Interviewer: How does a small protein grip an exposed sheet where acidic side chains lie right beside greasy ones? That is the problem posed by this fibronectin type-III domain-containing protein from Ancylostoma ceylanicum.

The target sequence is: MGRLARGLNEGSSAPTTYATEVEAVVVSPIEVYIDFEPIPAGKLPGEDAGCKVYVCKEQAISSKCFSQFTPPRIASALFSNLEQGGTFYGTVVCSTRAGDGPPSPWIIFDVEKLIIGRKTTTKKPRKEKTRQMPRVKLGQ

The starting minibinder, 88 residues long, is: QLRARVLILGPGQEEIAAEDVTLDPDGDEAVATFTTPALAPGRRRYFALAILIDADGRELRPLGVRRLRSSDPSEPAERRDRMTLRLQ

Modelled complex:
Amino acid sequence: MGRLARGLNEGSSAPTTYATEVEAVVVSPIEVYIDFEPIPAGKLPGEDAGCKVYVCKEQAISSKCFSQFTPPRIASALFSNLEQGGTFYGTVVCSTRAGDGPPSPWIIFDVEKLIIGRKTTTKKPRKEKTRQMPRVKLGQ
Amino acid sequence: QLRARVLILGPGQEEIAAEDVTLDPDGDEAVATFTTPALAPGRRRYFALAILIDADGRELRPLGVRRLRSSDPSEPAERRDRMTLRLQ
């Protein structure tokens, strides 16, 4: 147990950097992707364990954030639960088997508030099959 | 046979190209291979958006997005790109 356990843990640590090029891409009134570039394989200090993508109402990770996990090879996450609307903040935490790295720099983006159900629409309805791609503010 | 429409989105997230492709499934993932037109060089942001389509070409739901790199300014040409999509 002792000598073999030491050998199994050697050479692995949590990431010391983070995903880059984090952006919000709005694909419909209720569907937002967070796209990012994962930590390159040459910069990971251990086995890739994927990333956690957070969307929050403040620039702080908490239990109030929405979150999605992305396995290795998947570099975007869908959020379809942002109907509250308004300003959101996004960050990505990538991990190795040894633990989590630091969160990426926060991005800011806006989501148009939707009113569904008993309320009438505030805009005149149209028959449409066209894509609705509202612009998302990109953090620059 | 799983099919998708891959849209190439420009810096304003406007559609600049589209191609219907057959997905290459692998378990709960799939690979789309598509043609990317020459993209203006610089810090412009381009994306591919993959949309699941039925046999009649009707768009069913989005499958994923991926950032595309701008073309090399010394060799601005079409290229073949790939993206991995989650089928769930």

Designer: All the structures and binding outcomes here come from computation, not measurement. At the start, binder Phe47, Leu49, Pro62 and Val65 cover a patch that includes target Val25, Val27 and Tyr33, while binder arginines pair with target Glu21, Glu23, Asp35 and Glu37. Each mutant is built on the baseline, the best design so far, and compared with it.

Interviewer: What does p.Arg45Lys do to the binder?

Designer: Predicted affinity is essentially unchanged, so the baseline stays. Like arginine, lysine at this loop position lies against target Glu23 and forms a salt bridge with it, which suggests either cation can serve here. The pose shifts, and binder Arg66 loses its salt bridge to target Asp35.

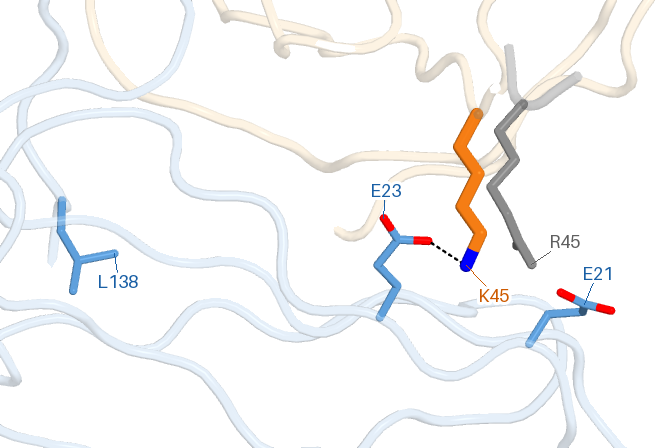
Binder p.Arg45Lys with target Glu21, Glu23 and Leu138; the old side chain is gray, the new one orange and the target's residues blue. In every panel, a dashed line is a polar contact in that particular model; only those that persist from model to model count as bonds in the text.

Interviewer: And p.Gly12Lys+p.Arg66Gln?

Designer: Predicted affinity increases, and this becomes the baseline. Binder loop position 12 has no steady contact either way. In strand 5, Arg66 has salt bridges to target Asp35 and Glu37 and a hydrogen bond to the Phe36 backbone, all of which glutamine gives up. The binder repositions, bringing its Leu49 against target Tyr33, Pro62 against Val27 and Arg45 against Glu21. The new packing may outweigh the lost polar contacts, though neither mutation is tested alone.

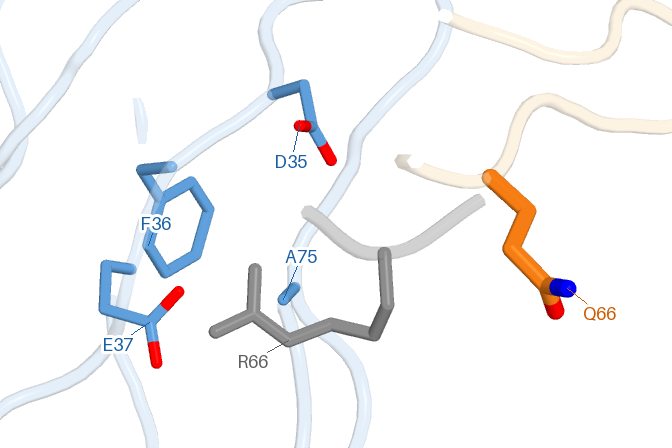
Binder p.Arg66Gln with target Asp35, Phe36, Glu37 and Ala75.

Interviewer: What about p.Glu14Thr+p.Thr36Val?

Designer: A large decrease in predicted affinity follows, and the binder cannot be placed reliably. Neither its loop residue Glu14 nor Thr36 in strand 3 steadily touches the target in the baseline, so the contacts offer no explanation.

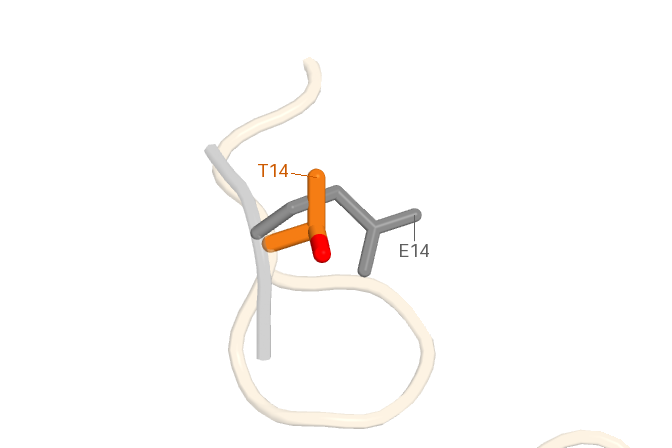
Binder p.Glu14Thr, with no target residue close enough to draw.

Interviewer: Suppose the pair is p.Glu14Thr+p.Ala55Glu.

Designer: Predicted affinity decreases. Both binder loop positions lack steady target contacts before and after. The pose moves and binder Val65 regains a backbone hydrogen bond to target Ser76, which doesn't account for a loss.

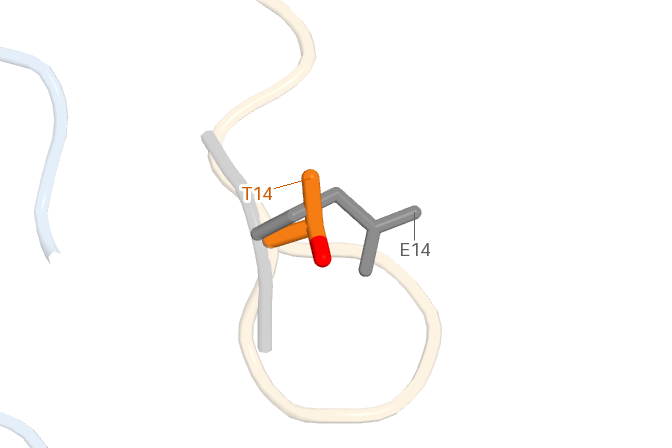
Binder p.Glu14Thr, without any target residue in drawing range.

Interviewer: How does p.Glu29Pro fare?

Designer: It increases predicted affinity and is carried forward. Binder Glu29 pairs with target Arg73 in the starting design but has no steady partner in the baseline, and proline has none either. The pose shifts, and binder Leu7 leaves target Arg118. Proline restricts the backbone and might steady this loop, but that is conjecture.

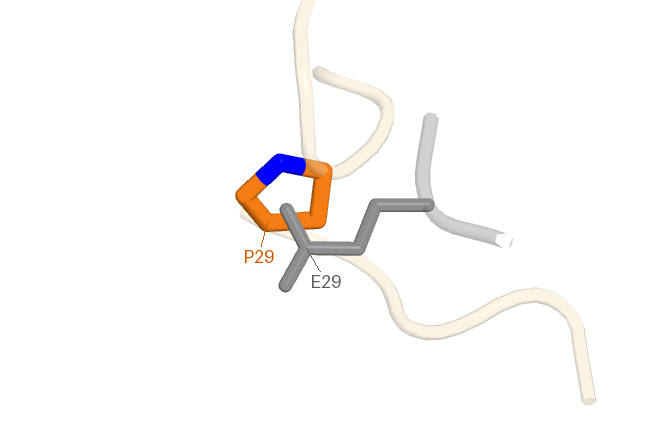
Binder p.Glu29Pro, with no target residue near enough to show.

Interviewer: What happens with p.Ile16Trp+p.Gly64Tyr?

Designer: Predicted affinity decreases sharply, with no dependable binding pose. In the baseline, binder Ile16 in strand 2 makes no steady contact, while Gly64 in strand 5 hydrogen-bonds through its backbone to target Tyr33. A side chain might crowd that close approach, although the tryptophan could also be responsible.

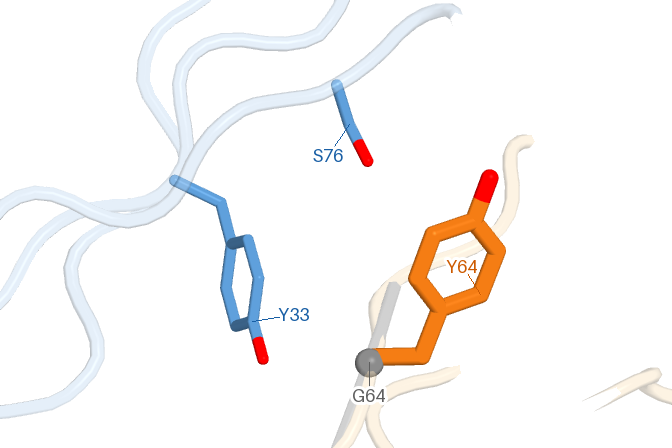
Binder p.Gly64Tyr with target Tyr33 and Ser76.

Interviewer: And p.Glu15Ser+p.Gly64Asp?

Designer: Here predicted affinity decreases. Binder loop residue Glu15 only grazes target Arg118, whereas serine rests on Thr121. Asp64 keeps the backbone bond to target Tyr33, and the shifted pose adds hydrogen bonds from binder Leu63 to Tyr33 and binder Gln13 to target Glu23. So position 64 can take a side chain and still bond. Extra negative charge facing an acidic sheet may be costly, but the mutations aren't separated.

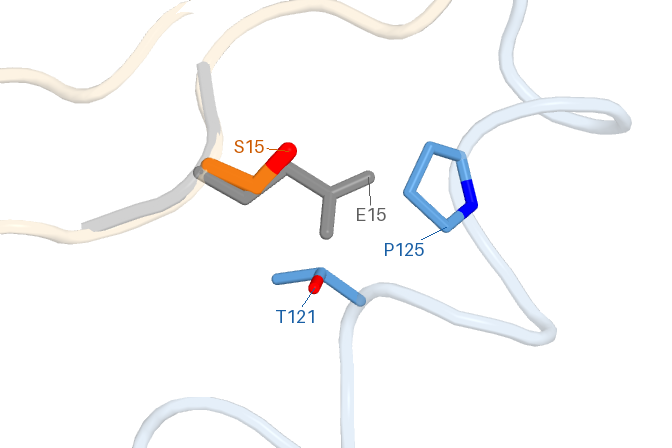
Binder p.Glu15Ser with target Thr121 and Pro125.

Interviewer: What comes of p.Arg45Lys+p.Arg67Gly?

Designer: A steep decrease in predicted affinity. In the baseline, binder Arg67 in strand 5 forms salt bridges with target Glu21, Asp35 and Glu37, and hydrogen-bonds to the Glu21 backbone. Glycine keeps none of this, and in the altered pose Lys45 loses target Glu23 too. Since lysine alone is tolerated in the starting design, removing Arg67 is the likelier cause.

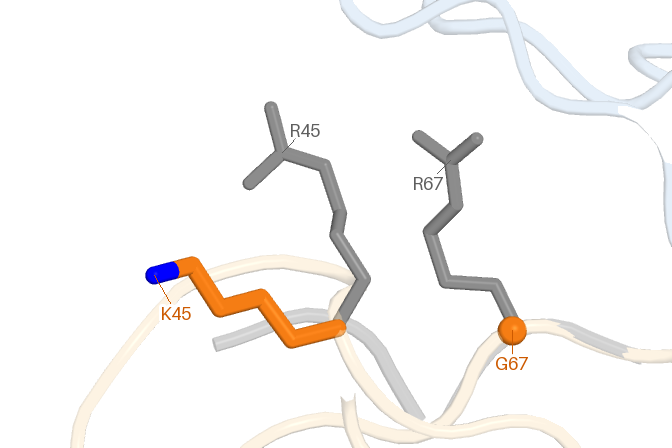
Binder p.Arg67Gly and p.Arg45Lys, with no target residue close enough to draw.

Interviewer: What does p.Glu14Thr do alone?

Designer: Predicted affinity decreases greatly. Neither side chain holds a steady contact, but the pose changes and binder Pro62 comes away from target Leu78. This mutation could therefore have contributed to the losses in both earlier pairs containing it. Perhaps it reshapes its loop; direct contacts don't explain it.

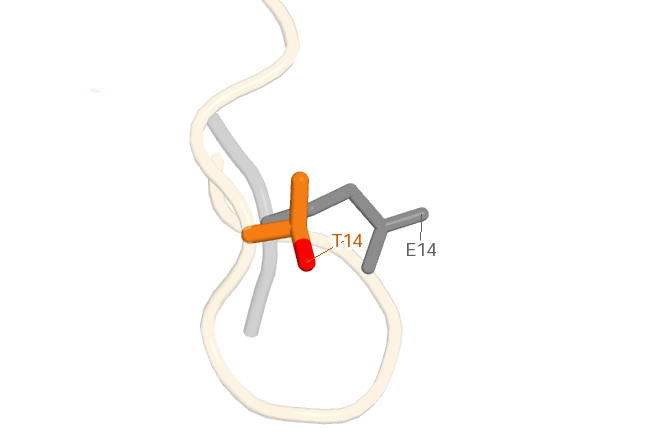
Binder p.Glu14Thr, with no target residue within drawing distance.

Interviewer: How about p.Leu9Asp+p.Ile16Met?

Designer: The pair brings a large decrease in predicted affinity and leaves the pose uncertain. In the baseline, binder Leu9 in strand 1 lightly brushes target Val25, and Ile16 has no steady contact. A carboxylate beside a hydrophobic patch is plausibly costly, as it must give up water. However, both mutants that replace Ile16 lose a reliable pose, so that position may matter too.

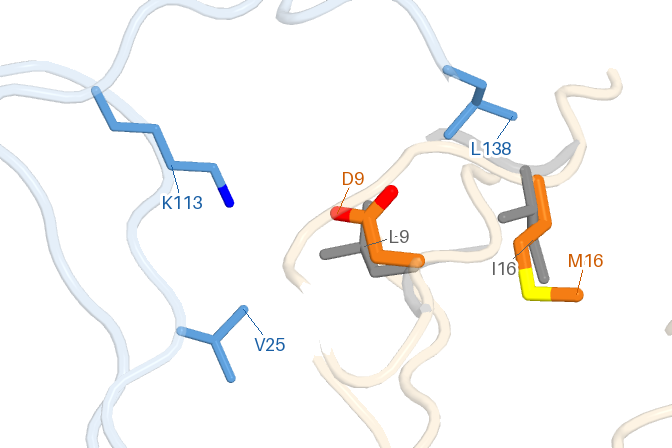
Binder p.Leu9Asp and p.Ile16Met with target Val25, Lys113 and Leu138.

Interviewer: And p.Lys12Gly+p.Ala18Tyr?

Designer: Predicted affinity increases, giving a new baseline. Binder position 12 returns to glycine, still without a steady contact. In strand 2, Ala18 has no steady partner, while tyrosine just reaches target Lys137 and Leu138. As the pose adjusts, binder Ala17 and Pro37 settle against Leu138. Covering that leucine in the target's tail may help, though the gain belongs to the pair.

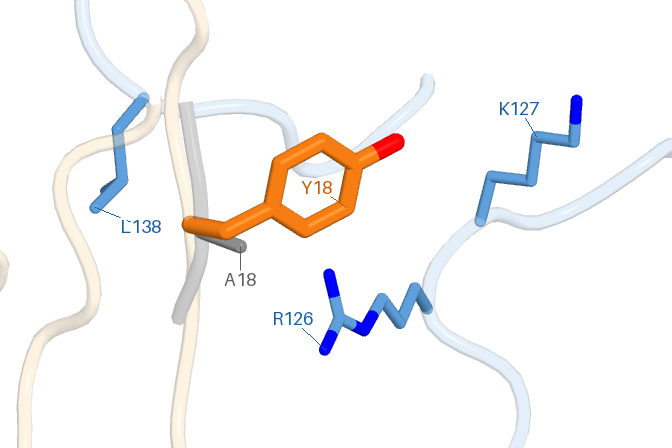
Binder p.Ala18Tyr with target Arg126, Lys127 and Leu138.

Interviewer: What is the result of p.Tyr18Trp+p.Gly64Ile?

Designer: Predicted affinity decreases substantially. Binder Trp18 lies against target Arg135, replacing tyrosine's light touch on Lys137 and Leu138. Ile64 retains the backbone bond to target Tyr33, binder Leu63 bonds there as well, and binder Leu7 and Glu59 engage target Arg126. These added contacts don't explain the drop. Every replacement of Gly64 accompanies a loss, but always alongside another mutation.

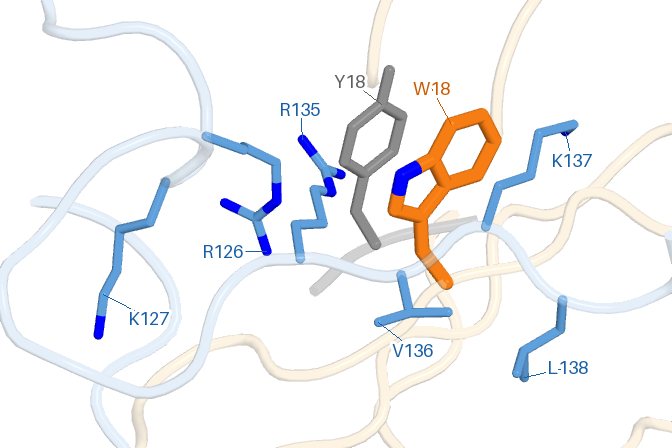
Binder p.Tyr18Trp with target Arg126, Lys127, Arg135, Val136, Lys137 and Leu138.

Interviewer: What about p.Gln13Leu?

Designer: It causes a large decrease in predicted affinity. Binder loop residue Gln13 rests on target Val25, hydrogen-bonds to the backbone of Ala24 and Val26, and uses its own backbone to bond with Arg118. Leucine keeps only the Val25 packing. The pose shifts, pulling binder Pro62 off target Val27 and Val65 off Val25, despite new polar contacts elsewhere. Glutamine's amide can both donate and accept hydrogen bonds, so it probably anchors the loop to the target strand as leucine cannot.

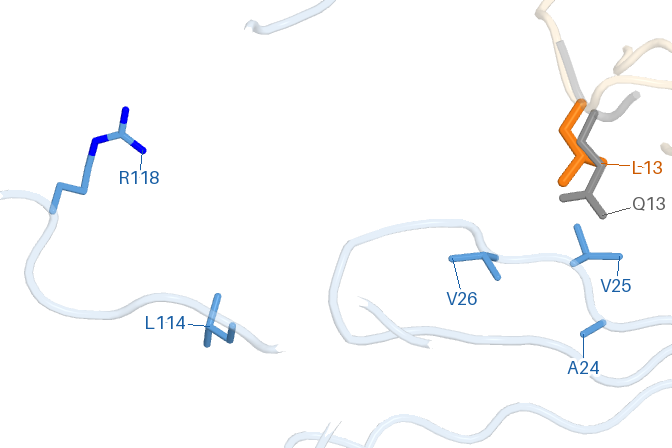
Binder p.Gln13Leu with target Ala24, Val25, Val26, Leu114 and Arg118.

Interviewer: And p.Phe47Ile?

Designer: Predicted affinity decreases sharply. From strand 4, binder Phe47 spreads across target Glu23, Val25 and Asp35, whereas isoleucine only skims Glu23 and Val25. Binder Arg45 also loses its packing against target Glu21, and Leu49 against Tyr33. Being hydrophobic seems insufficient here; the flat ring probably supplies reach that a shorter, branched side chain lacks.

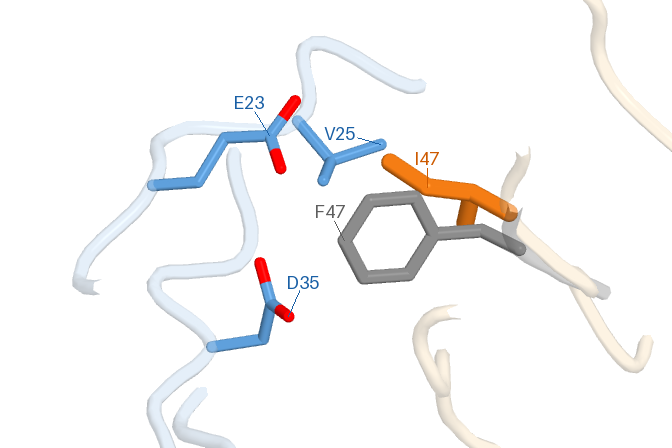
Binder p.Phe47Ile with target Glu23, Val25 and Asp35.

Interviewer: How does p.Arg45His compare?

Designer: The decrease in predicted affinity is large, and no trustworthy pose emerges. Binder Arg45 forms salt bridges with both target Glu21 and Glu23 in this baseline. Histidine is shorter and mostly neutral at physiological pH. Together with lysine's earlier tolerance, that suggests a need for a long, positively charged side chain.

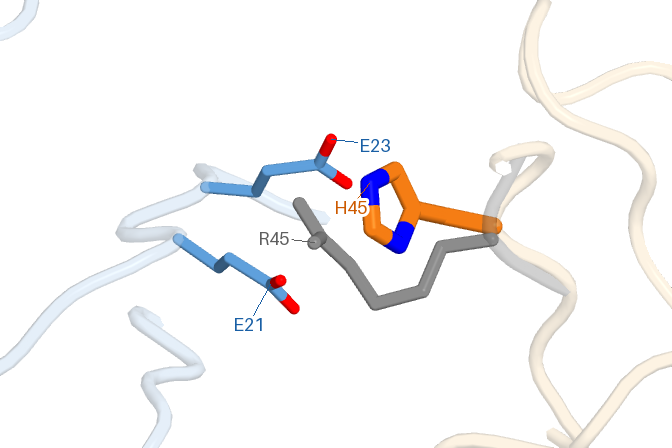
Binder p.Arg45His with target Glu21 and Glu23.

Interviewer: What happens with p.Gln13Leu+p.Leu49Tyr?

Designer: Predicted affinity decreases greatly, and the binder's placement is unresolved. Leucine cannot make the side-chain hydrogen bonds of binder Gln13, while tyrosine puts a larger, more polar group in strand 4, where binder Leu49 fits against target Val27 and Tyr33. Because p.Gln13Leu alone already causes a large loss, the tyrosine's own effect is unclear.

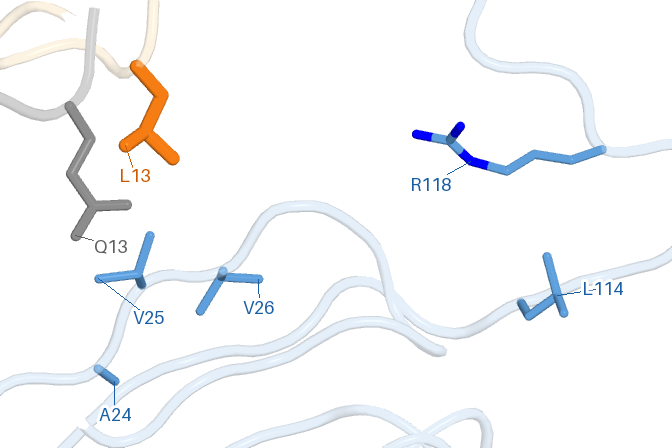
Binder p.Gln13Leu with target Ala24, Val25, Val26, Leu114 and Arg118.

Interviewer: And p.Arg86Pro?

Designer: With that mutation, predicted affinity decreases. Binder loop residue Arg86 makes only a glancing contact with target Ile74, and proline makes no steady one. So small a change hardly explains the result; lost positive charge or a constrained backbone might contribute.

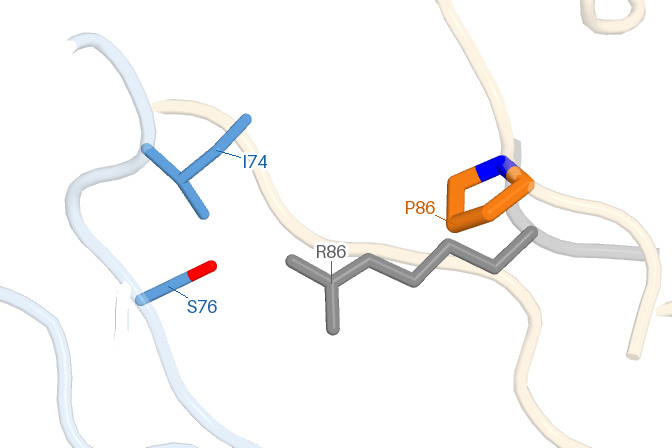
Binder p.Arg86Pro with target Ile74 and Ser76.

Interviewer: Which design is best overall?

Designer: The baseline reached with p.Lys12Gly+p.Ala18Tyr. With position 12 back to glycine, it differs from the start by p.Ala18Tyr+p.Glu29Pro+p.Arg66Gln. Its predicted affinity is far higher, and its interface is modelled with confidence.

Its sequence is: QLRARVLILGPGQEEIAYEDVTLDPDGDPAVATFTTPALAPGRRRYFALAILIDADGRELRPLGVQRLRSSDPSEPAERRDRMTLRLQ

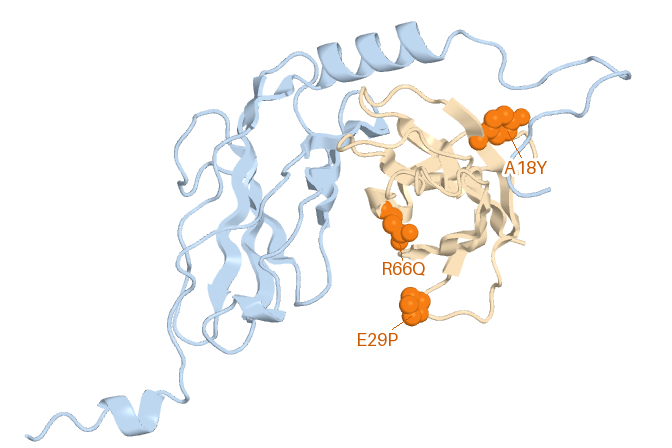
The whole final complex, with the target pale blue, the binder pale orange and side chains that differ from the start as orange spheres.

Interviewer: So what does this target want from a binder?

Designer: The predictions favor a hydrophobic center with well-placed polar contacts around it. Binder Phe47, Leu49, Pro62 and Val65 cover target Val25, Val27 and Tyr33, with a broad ring preferred at 47. Binder Gln13 offers an amide to the backbone of target Ala24 and Val26, and Gly64 bonds to target Tyr33. Long cations at binder positions 45, 67 and 69 meet target Glu21, Glu23, Asp35 and Glu37, though a charge at 66 appears dispensable. At the edge, binder Ala17, Glu19 and Pro37 gather around target Leu138.

The predictions argue against leucine at binder position 13, isoleucine at 47, histidine at 45, proline at 86 and threonine at 14, even though 14 has no steady contact. Less certainly, because those mutations come in pairs, they favor keeping binder Leu9, Ile16, Gly64 and Arg67.